Substitutions in a minibinder against a Brucella cytoplasmic protein

The target is a cytoplasmic protein from Brucella, possibly just one domain of it, with this sequence: MNLERINKATECIESNEKALKWLRNNHERLVSSGLFTVTVSIDQTFAHTGTGVREAMATISAFAKHNIEKSIEDSIANCINTIAIERDAILREVSSNAE

The starting design is a minibinder of 76 residues: SLSDYVRIVKDPEEAEAARRELLAEYGSVITITIRFNLPPDDDDDGGDDNEITEIYLVFPASLAGKIPEIIRLVFN

Folding the sequences together gives this model.
Amino acid sequence: MNLERINKATECIESNEKALKWLRNNHERLVSSGLFTVTVSIDQTFAHTGTGVREAMATISAFAKHNIEKSIEDSIANCINTIAIERDAILREVSSNAE
Amino acid sequence: SLSDYVRIVKDPEEAEAARRELLAEYGSVITITIRFNLPPDDDDDGGDDNEITEIYLVFPASLAGKIPEIIRLVFN
Repeated sequence: MNLERINKATECIESNEKALKWLRNNHERLVSSGLFTVTVSIDQTFAHTGTGVREAMATISAFAKHNIEKSIEDSIANCINTIAIERDAILREVSSNAE
Repeated sequence: SLSDYVRIVKDPEEAEAARRELLAEYGSVITITIRFNLPPDDDDDGGDDNEITEIYLVFPASLAGKIPEIIRLVFN
């Protein structure tokens, strides 16, 4: 039995359970109700500002917002999967003593 | 790797420092600020770790084509 591996897996599970609880509690508000905002700024050492800069920044902001929504959904799935993997790892370490 | 060029911070002072550093090195910087307009959770015992209200992504503007990958670093 590798107690260090069990301790690390337990810490990973606890971290992912906290994240998952937050993500699930806030998923509808973050994705459906738009209770997050995305602001984009561009800084340059020289003037490249011209026609269309405001429109380009708006496009980047919308693209980033869409990808954040998708990343929230994917992060829920990833937390669930990580917890399952680490729980299986703990079960394997505990079971190795019976073999 | 992408994480070598992207600064992900929760502190606006660290974001400003990262912006200045990357601007000086690369000449053009994008800052994406994600602001979550949600109250803290009911079981907020630790405080700081459970209250993510703003996240700053600061990176050279040449990486604009990789914004989906950069955003995934936040939620990975």

How does the starting design sit? Its second strand pairs with a target strand, making backbone hydrogen bonds from the target's Thr37 to Thr45. Its second helix lays Ile67, Pro68, Ile71 and Phe75 against the target helix that carries Phe63, Ala64, Ile68 and Ile72, while a loop brings the binder's Phe36 to the target's Trp22. All structures and binding effects described here are computer predictions, not measurements. Each trial alters the current lead, the best design so far, which at first is the starting design.

What happens when the binder's last residue, Asn76, goes to Ser? The asparagine only grazes the target's Asn78. Predicted binding is about the same. The serine finds no steady contact, and a hydrogen bond from the binder's Asp41 to the target's Asn25 disappears, so neither seems to matter much. The lead is unchanged.

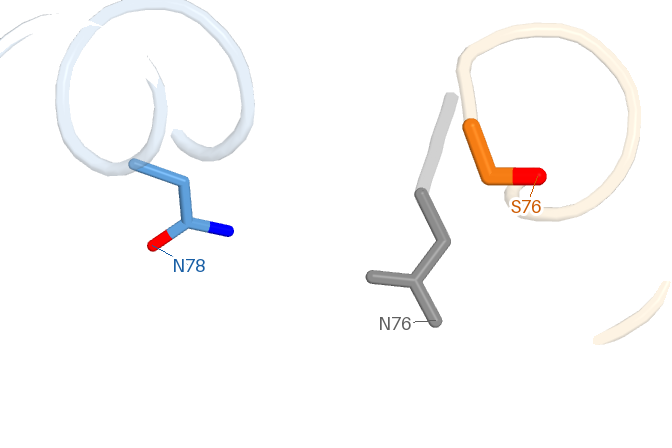
Asn76 to Ser near the target's Asn78, with the old side chain gray, the new one orange and target residues blue. In every panel, a dashed line is a polar contact in that particular model; the discussion ignores those that don't recur across predictions.

What about Asp43 to Glu? This binder loop residue brushes the target's Lys21. The variant is level with the lead by the score and is not kept. Glutamate preserves the negative charge but holds no steady contact, suggesting that this acidic stretch lies at the margin of the interface.

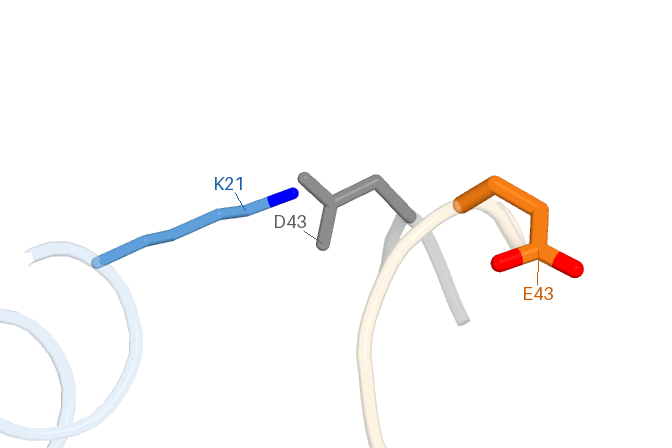
Asp43 to Glu, with the target's Lys21.

How does Phe75 to Met fare? In the binder's second helix, the phenylalanine packs against the target's Ile68, Ser71 and Ile72, and its backbone hydrogen-bonds to the target's Ser75. The variant is predicted to bind worse and is dropped. Methionine retains only Ser71 and Ile72, and the binder's Phe36 loses the target's Trp22. A thin, flexible chain probably fills this space less well than a flat ring.

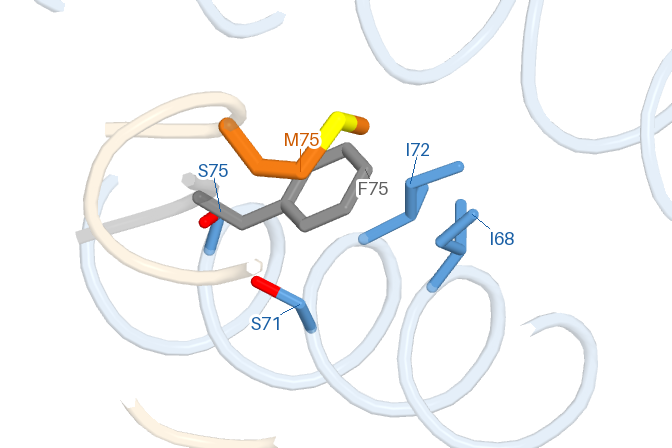
Phe75 to Met, with the target's Ile68, Ser71, Ile72 and Ser75.

What do Arg35 to Pro and Ala64 to Val do together? Both lie in binder loops, where Arg35 pairs through its backbone with the target's Thr37 and Ala64 has no steady contact. The modelled interface improves, and this design becomes the current lead. Pro35 rests on the target's Phe36 and Thr37, and Val64 reaches the target's Ile60. The loop after Pro35 trades some contacts for others: the binder's Asn37 gives up the target's Leu35 for hydrogen bonds to Trp22 and Asn26, and the binder's Pro39 settles on that same Trp22. Proline may stiffen the loop while valine adds nonpolar contact, but their contributions cannot be separated.

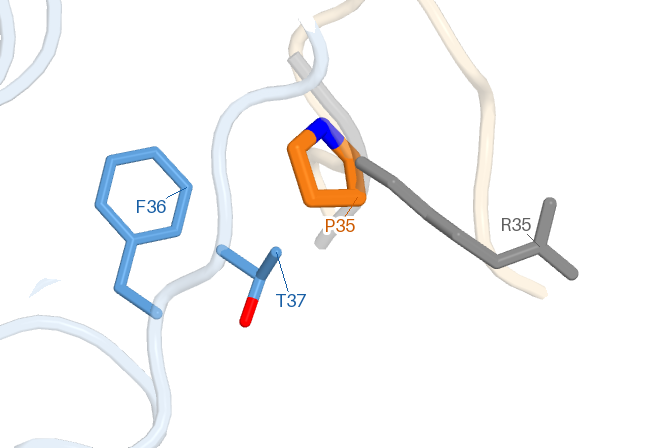
Arg35 to Pro, with the target's Phe36 and Thr37.

What follows from Ile67 to Val with Ile71 to Asn? In the binder's second helix, Ile67 meets the target's Phe63 and Ala64, and Ile71 meets its Ala64, Asn67 and Ile68. The pair is predicted to impair binding severely, and the lead stands. The variant cannot be placed on the target with confidence. Shrinking one side chain and making the other polar plausibly undermines the hydrophobic seam between the helices, though either could be mainly responsible.

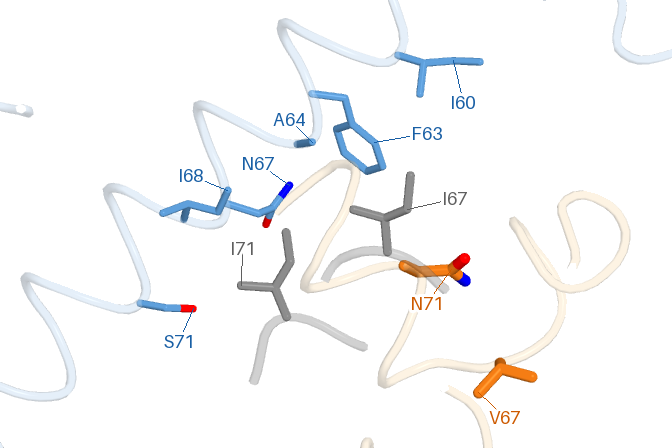
Ile67 to Val and Ile71 to Asn laid onto the earlier pose, with the target's Ile60, Phe63, Ala64, Asn67, Ile68 and Ser71.

What is the effect of Leu23 to His in the binder's first helix? The leucine lies against the target's Asp43, Gln44 and Thr45. The two designs perform about equally in silico, so leucine stays. Histidine packs against Asp43 and hydrogen-bonds to it, but the binder's Gly27 loses its bonds to Thr45. The gains and losses may simply cancel.

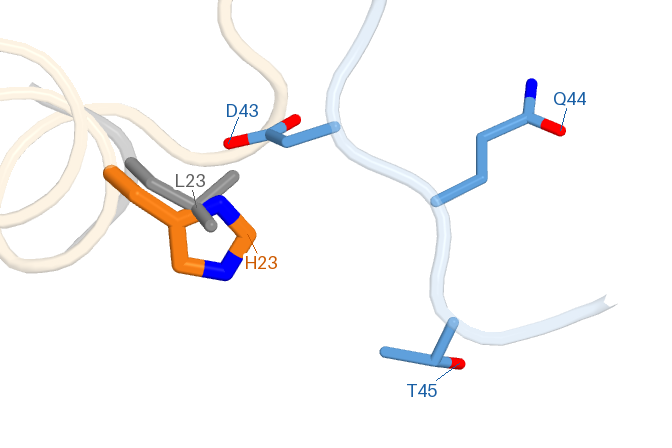
Leu23 to His, with the target's Asp43, Gln44 and Thr45.

And Phe75 to Trp? In the current lead, this binder ring touches the target's Leu23, Ser71 and Ile72. The variant is inferior by the score and is set aside. Tryptophan touches the same residues, so the contacts do not explain the decline. Its larger ring may fit less comfortably.

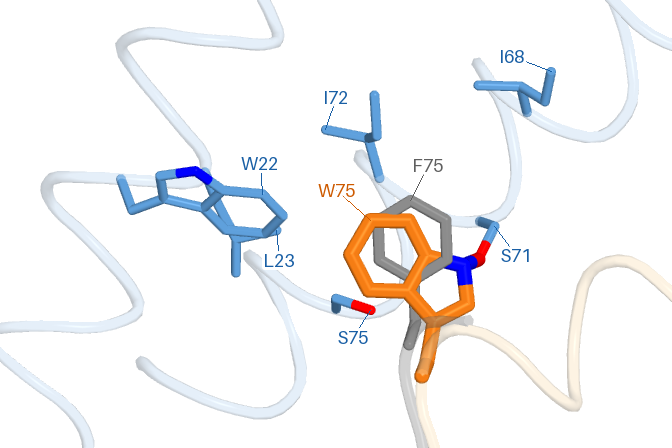
Phe75 to Trp, with the target's Trp22, Leu23, Ile68, Ser71, Ile72 and Ser75.

How does the binder respond to Phe36 to Trp with Arg72 to Ala? Its loop residue Phe36 sits on the target's Trp22 and Asn26, while Arg72, in the second helix, skims the target's Ser71. The variant underperforms in silico and is not carried forward. Trp36 keeps both partners and adds the target's Ile72, Ala72 still skims Ser71, and the binder's Asp42 gains a salt bridge to the target's Lys18, although one bond from the binder's Gly27 to the target's Thr45 goes. More contact is no guarantee of a better prediction. The bulkier ring or the missing arginine could be the cause.

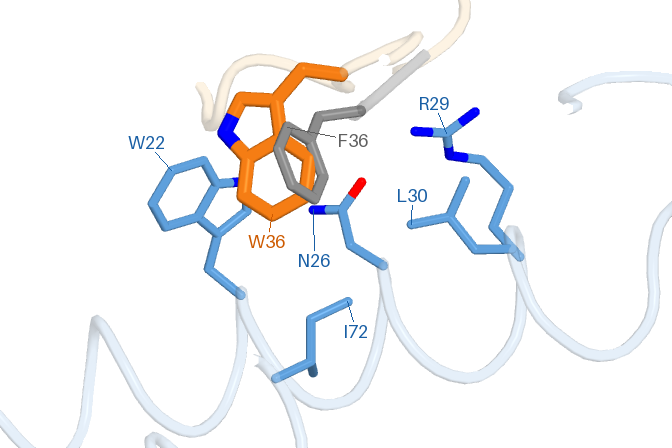
Phe36 to Trp, with the target's Trp22, Asn26, Arg29, Leu30 and Ile72.

What comes of Thr33 to Ser with Phe36 to Glu? The binder's strand residue Thr33 pairs through its backbone with the target's Thr39, and its Phe36 leans on the target's Trp22 and Asn26. The modelled interface deteriorates sharply, so the lead is retained. No reliable pose emerges. Serine can make the same backbone bonds as threonine, which points suspicion at the glutamate, though this trial cannot settle it.

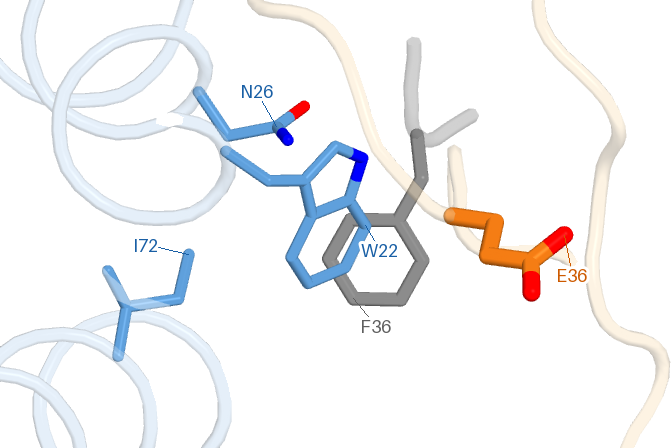
Phe36 to Glu laid onto the earlier pose, with the target's Trp22, Asn26 and Ile72.

What does Phe36 to Glu do alone? It replaces the same binder ring on the target's Trp22 and Asn26, with Thr33 left in place. This variant is also predicted to bind far worse and is discarded. Its placement is again uncertain, so glutamate is enough to produce the collapse. A charged group is probably costly to bury where a nonpolar ring once covered the tryptophan.

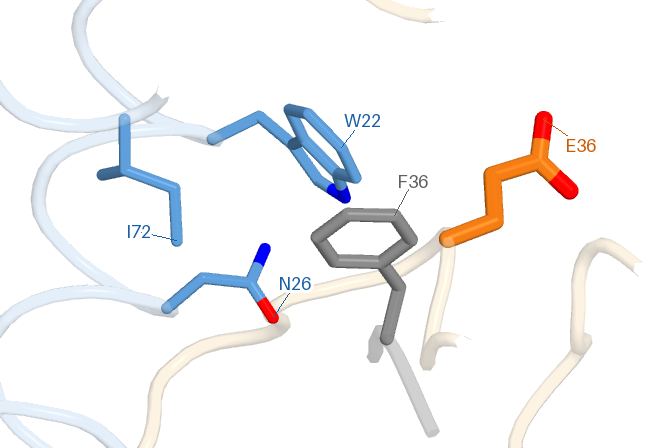
Phe36 to Glu alone, laid onto the earlier pose, with the target's Trp22, Asn26 and Ile72.

How about Leu23 to Phe with Phe36 to Ile? The binder's Leu23 contacts the target's Asp43, Gln44 and Thr45, and its Phe36 contacts the target's Trp22 and Asn26. Predicted binding hardly moves, and the lead remains. Phe23 keeps the leucine's partners, while Ile36 only lightly touches the target's Trp22, Asn26 and Phe36. A smaller nonpolar residue seems tolerable at 36, unless Phe23 is masking a loss.

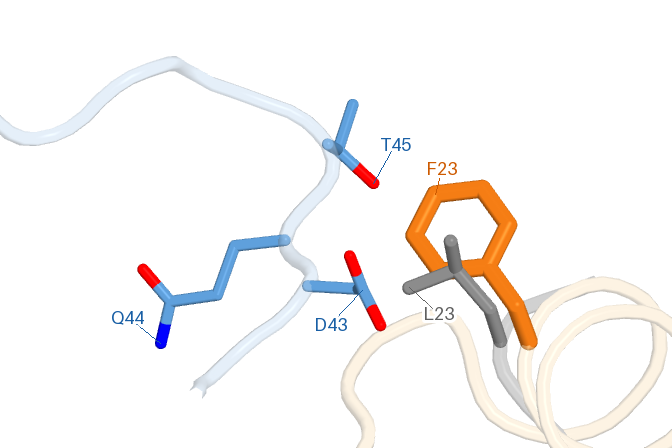
Leu23 to Phe, with the target's Asp43, Gln44 and Thr45.

What does Thr33 to Ile bring? The binder's threonine holds the target's Thr39 by backbone hydrogen bonds. The result is comparable by the score, and the substitution is not adopted. Isoleucine, branched like threonine and at home in a strand, keeps the pairing and adds side-chain contact with Thr39, apparently too little to matter.

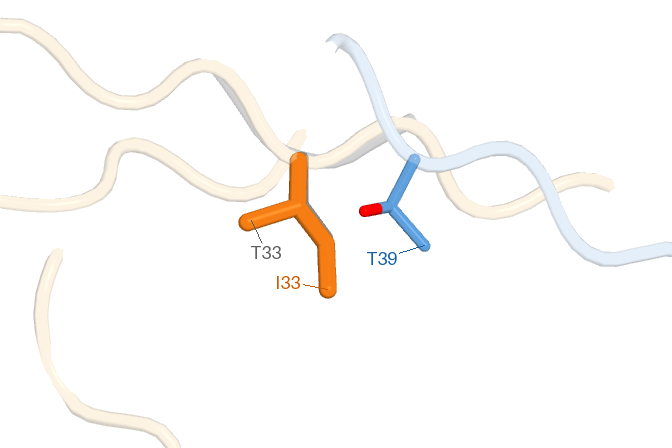
Thr33 to Ile, with the target's Thr39.

And Thr33 to Tyr? Again the binder residue replaced is the backbone partner of the target's Thr39. This variant outperforms the current lead in silico and takes its place. Tyrosine preserves the pairing and packs against Thr39, while the binder's Phe36 gains the target's Phe36 and the binder's Phe75 gains the target's Trp22. Isoleucine also reached Thr39 and also brought Phe75 to Trp22, so the advantage may come from the broader ring or from the closer seating of the binder's Phe36.

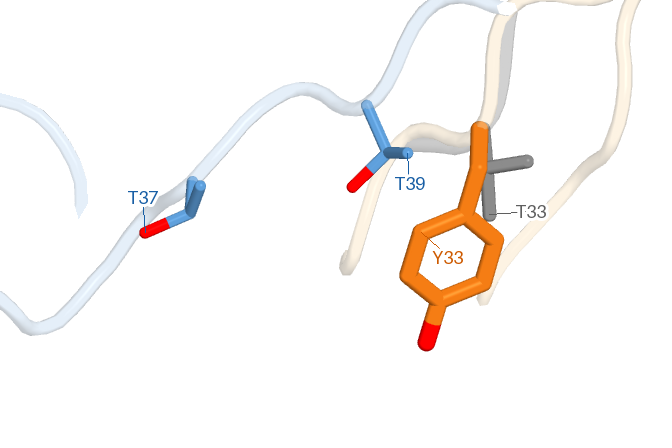
Thr33 to Tyr, with the target's Thr37 and Thr39.

What happens with Leu38 to Phe and Pro39 to Glu? In the binder's loop, Leu38 glances off the target's Trp22 and Asn25, and Pro39 rests on its Lys21, Trp22 and Asn25. Binding is predicted to stay much the same, and the pair is not kept. Neither new residue has a steady contact, which suggests that this part of the loop contributes little.

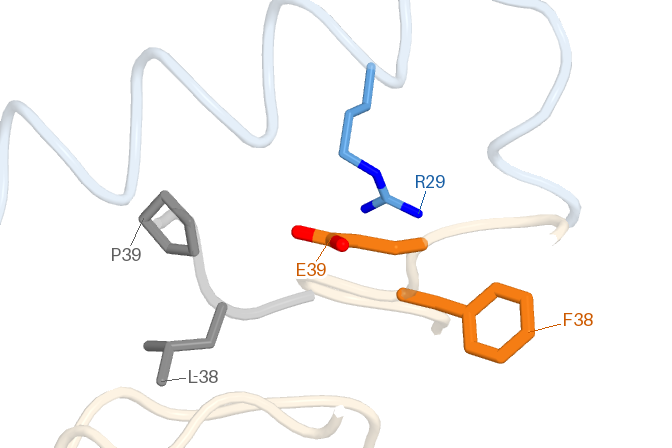
Leu38 to Phe and Pro39 to Glu, with the old binder laid onto the new pose and the target's Arg29 drawn.

How does Phe75 to Met fare in the current lead? The binder's ring now spans the target's Trp22, Leu23, Ser71 and Ile72. The substitution is again predicted to impair binding, and phenylalanine stays. Methionine reaches only Ile72. Taken with the tryptophan result, this suggests a site, between two target helices, that suits phenylalanine's particular size and shape.

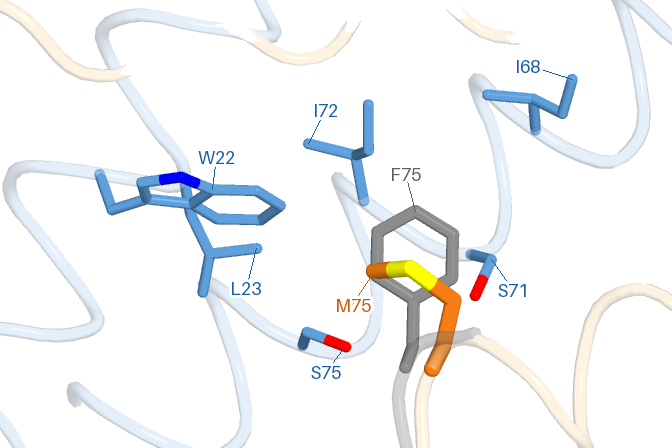
Phe75 to Met, with the target's Trp22, Leu23, Ile68, Ser71, Ile72 and Ser75.

What is the effect of Phe36 to Tyr? The binder's phenylalanine is by now surrounded by the target's Trp22, Asn26, Phe36 and Ile68. The variant is far inferior by the score and is rejected. Tyrosine leaves all those partners and lies against the target's Arg29, while the binder's Pro35 and Asn37 lose their hydrogen bonds to the target. The added hydroxyl probably finds neither room nor a partner in this largely nonpolar pocket, in keeping with the result for glutamate.

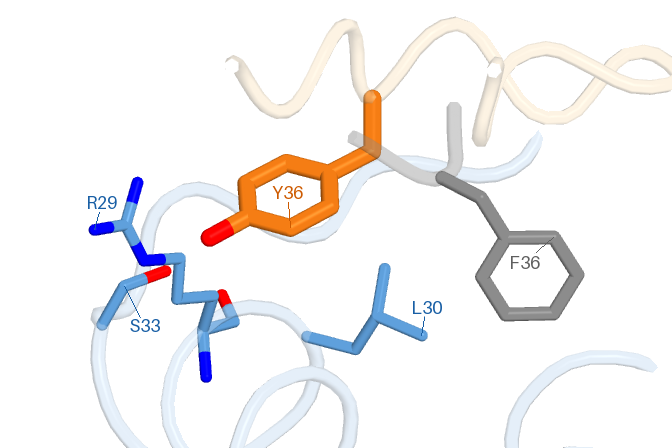
Phe36 to Tyr, with the old binder laid onto the new pose and the target's Arg29, Leu30 and Ser33 drawn.

What about Pro35 to Thr with Pro68 to Leu? The binder's loop residue Pro35 touches the target's Phe36 and Thr37, and its backbone bonds to the target's Arg29. Pro68, in the binder's second helix, touches the target's Phe63 and Asn67. The variant badly underperforms in silico, leaving the lead in place. No trustworthy arrangement of the complex is found. The prolines may hold the backbone in shape, or leucine may crowd the target helix, but neither substitution is tested alone.

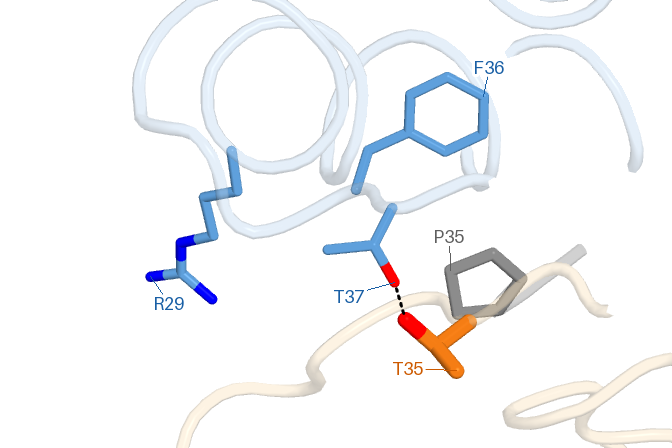
Pro35 to Thr, with the target's Arg29, Phe36 and Thr37.

What follows from Val29 to Leu with Ile67 to Thr? The binder's strand residue Val29 pairs by its backbone with the target's Asp43, and its Ile67 packs against the target's Phe63 and Ala64. The modelled interface deteriorates greatly, and both substitutions are dropped. Leu29 keeps the pairing, but Thr67 loses Ala64, and a new salt bridge from the binder's Arg19 to the target's Asp43 does not compensate. A smaller, more polar residue in the hydrophobic seam is the likelier cause, although leucine could also disturb the strand.

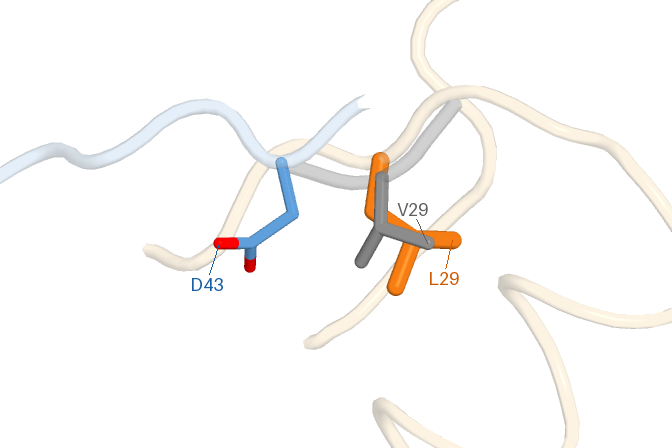
Val29 to Leu, with the target's Asp43.

What do Leu23 to Met and Gly27 to Leu do? The binder's Leu23 touches the target's Asp43 and Gln44, and its loop residue Gly27 makes backbone hydrogen bonds to the target's Thr45. The variant is predicted to bind about as well as the lead, which stays. Met23 keeps the same partners, and Leu27 retains the bonds while adding packing on Thr45. Elsewhere, the binder's Val64 loses the target's Ile60. This end of the interface appears to accept varied side chains without rewarding them.

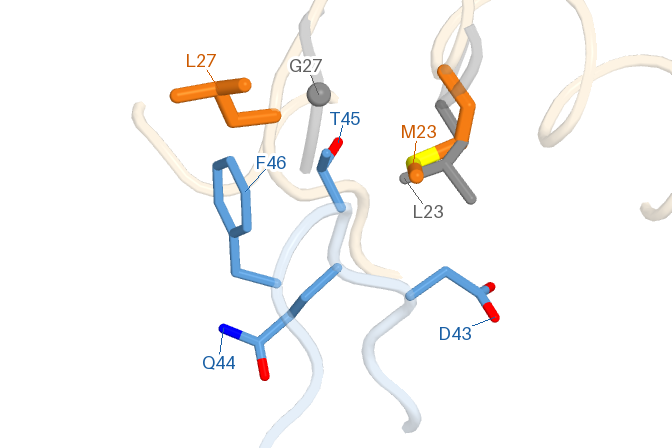
Leu23 to Met and Gly27 to Leu, with the target's Asp43, Gln44, Thr45 and Phe46.

Which design is best overall? It carries Arg35 to Pro, Ala64 to Val and Thr33 to Tyr, and it is predicted to bind far better than the start, with a confidently modelled interface. Its sequence is: SLSDYVRIVKDPEEAEAARRELLAEYGSVITIYIPFNLPPDDDDDGGDDNEITEIYLVFPASLVGKIPEIIRLVFN

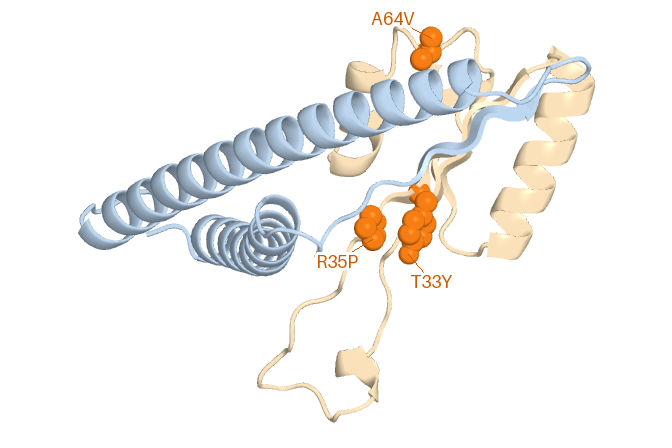
The final complex, with the target pale blue, the binder pale orange and the side chains that differ from the start shown as orange spheres.

What does this target want from a binder? The predictions favor a strand that pairs, through binder positions 29, 31 and 33, with the target's Asp43, Ser41 and Thr39, with tyrosine the best residue tried at 33. They favor phenylalanine at binder position 36, among the target's Trp22, Asn26, Phe36 and Ile68, and at 75, against the target's Trp22, Leu23, Ser71 and Ile72. Along the target helix from Ile60 to Ile68, they favor the binder's nonpolar Ile67, Pro68 and Ile71, and they favor Val64 together with Pro35, though all of these were changed only in pairs.

The substitutions to avoid, by these predictions, are a charge or hydroxyl at 36 and methionine or tryptophan at 75. Tryptophan at 36, smaller or polar residues at 67 and 71, and removal of both Pro35 and Pro68 also call for caution. Binder positions 23, 27, 38, 39, 43 and 76 appear more forgiving, but nothing tried there is predicted to strengthen binding.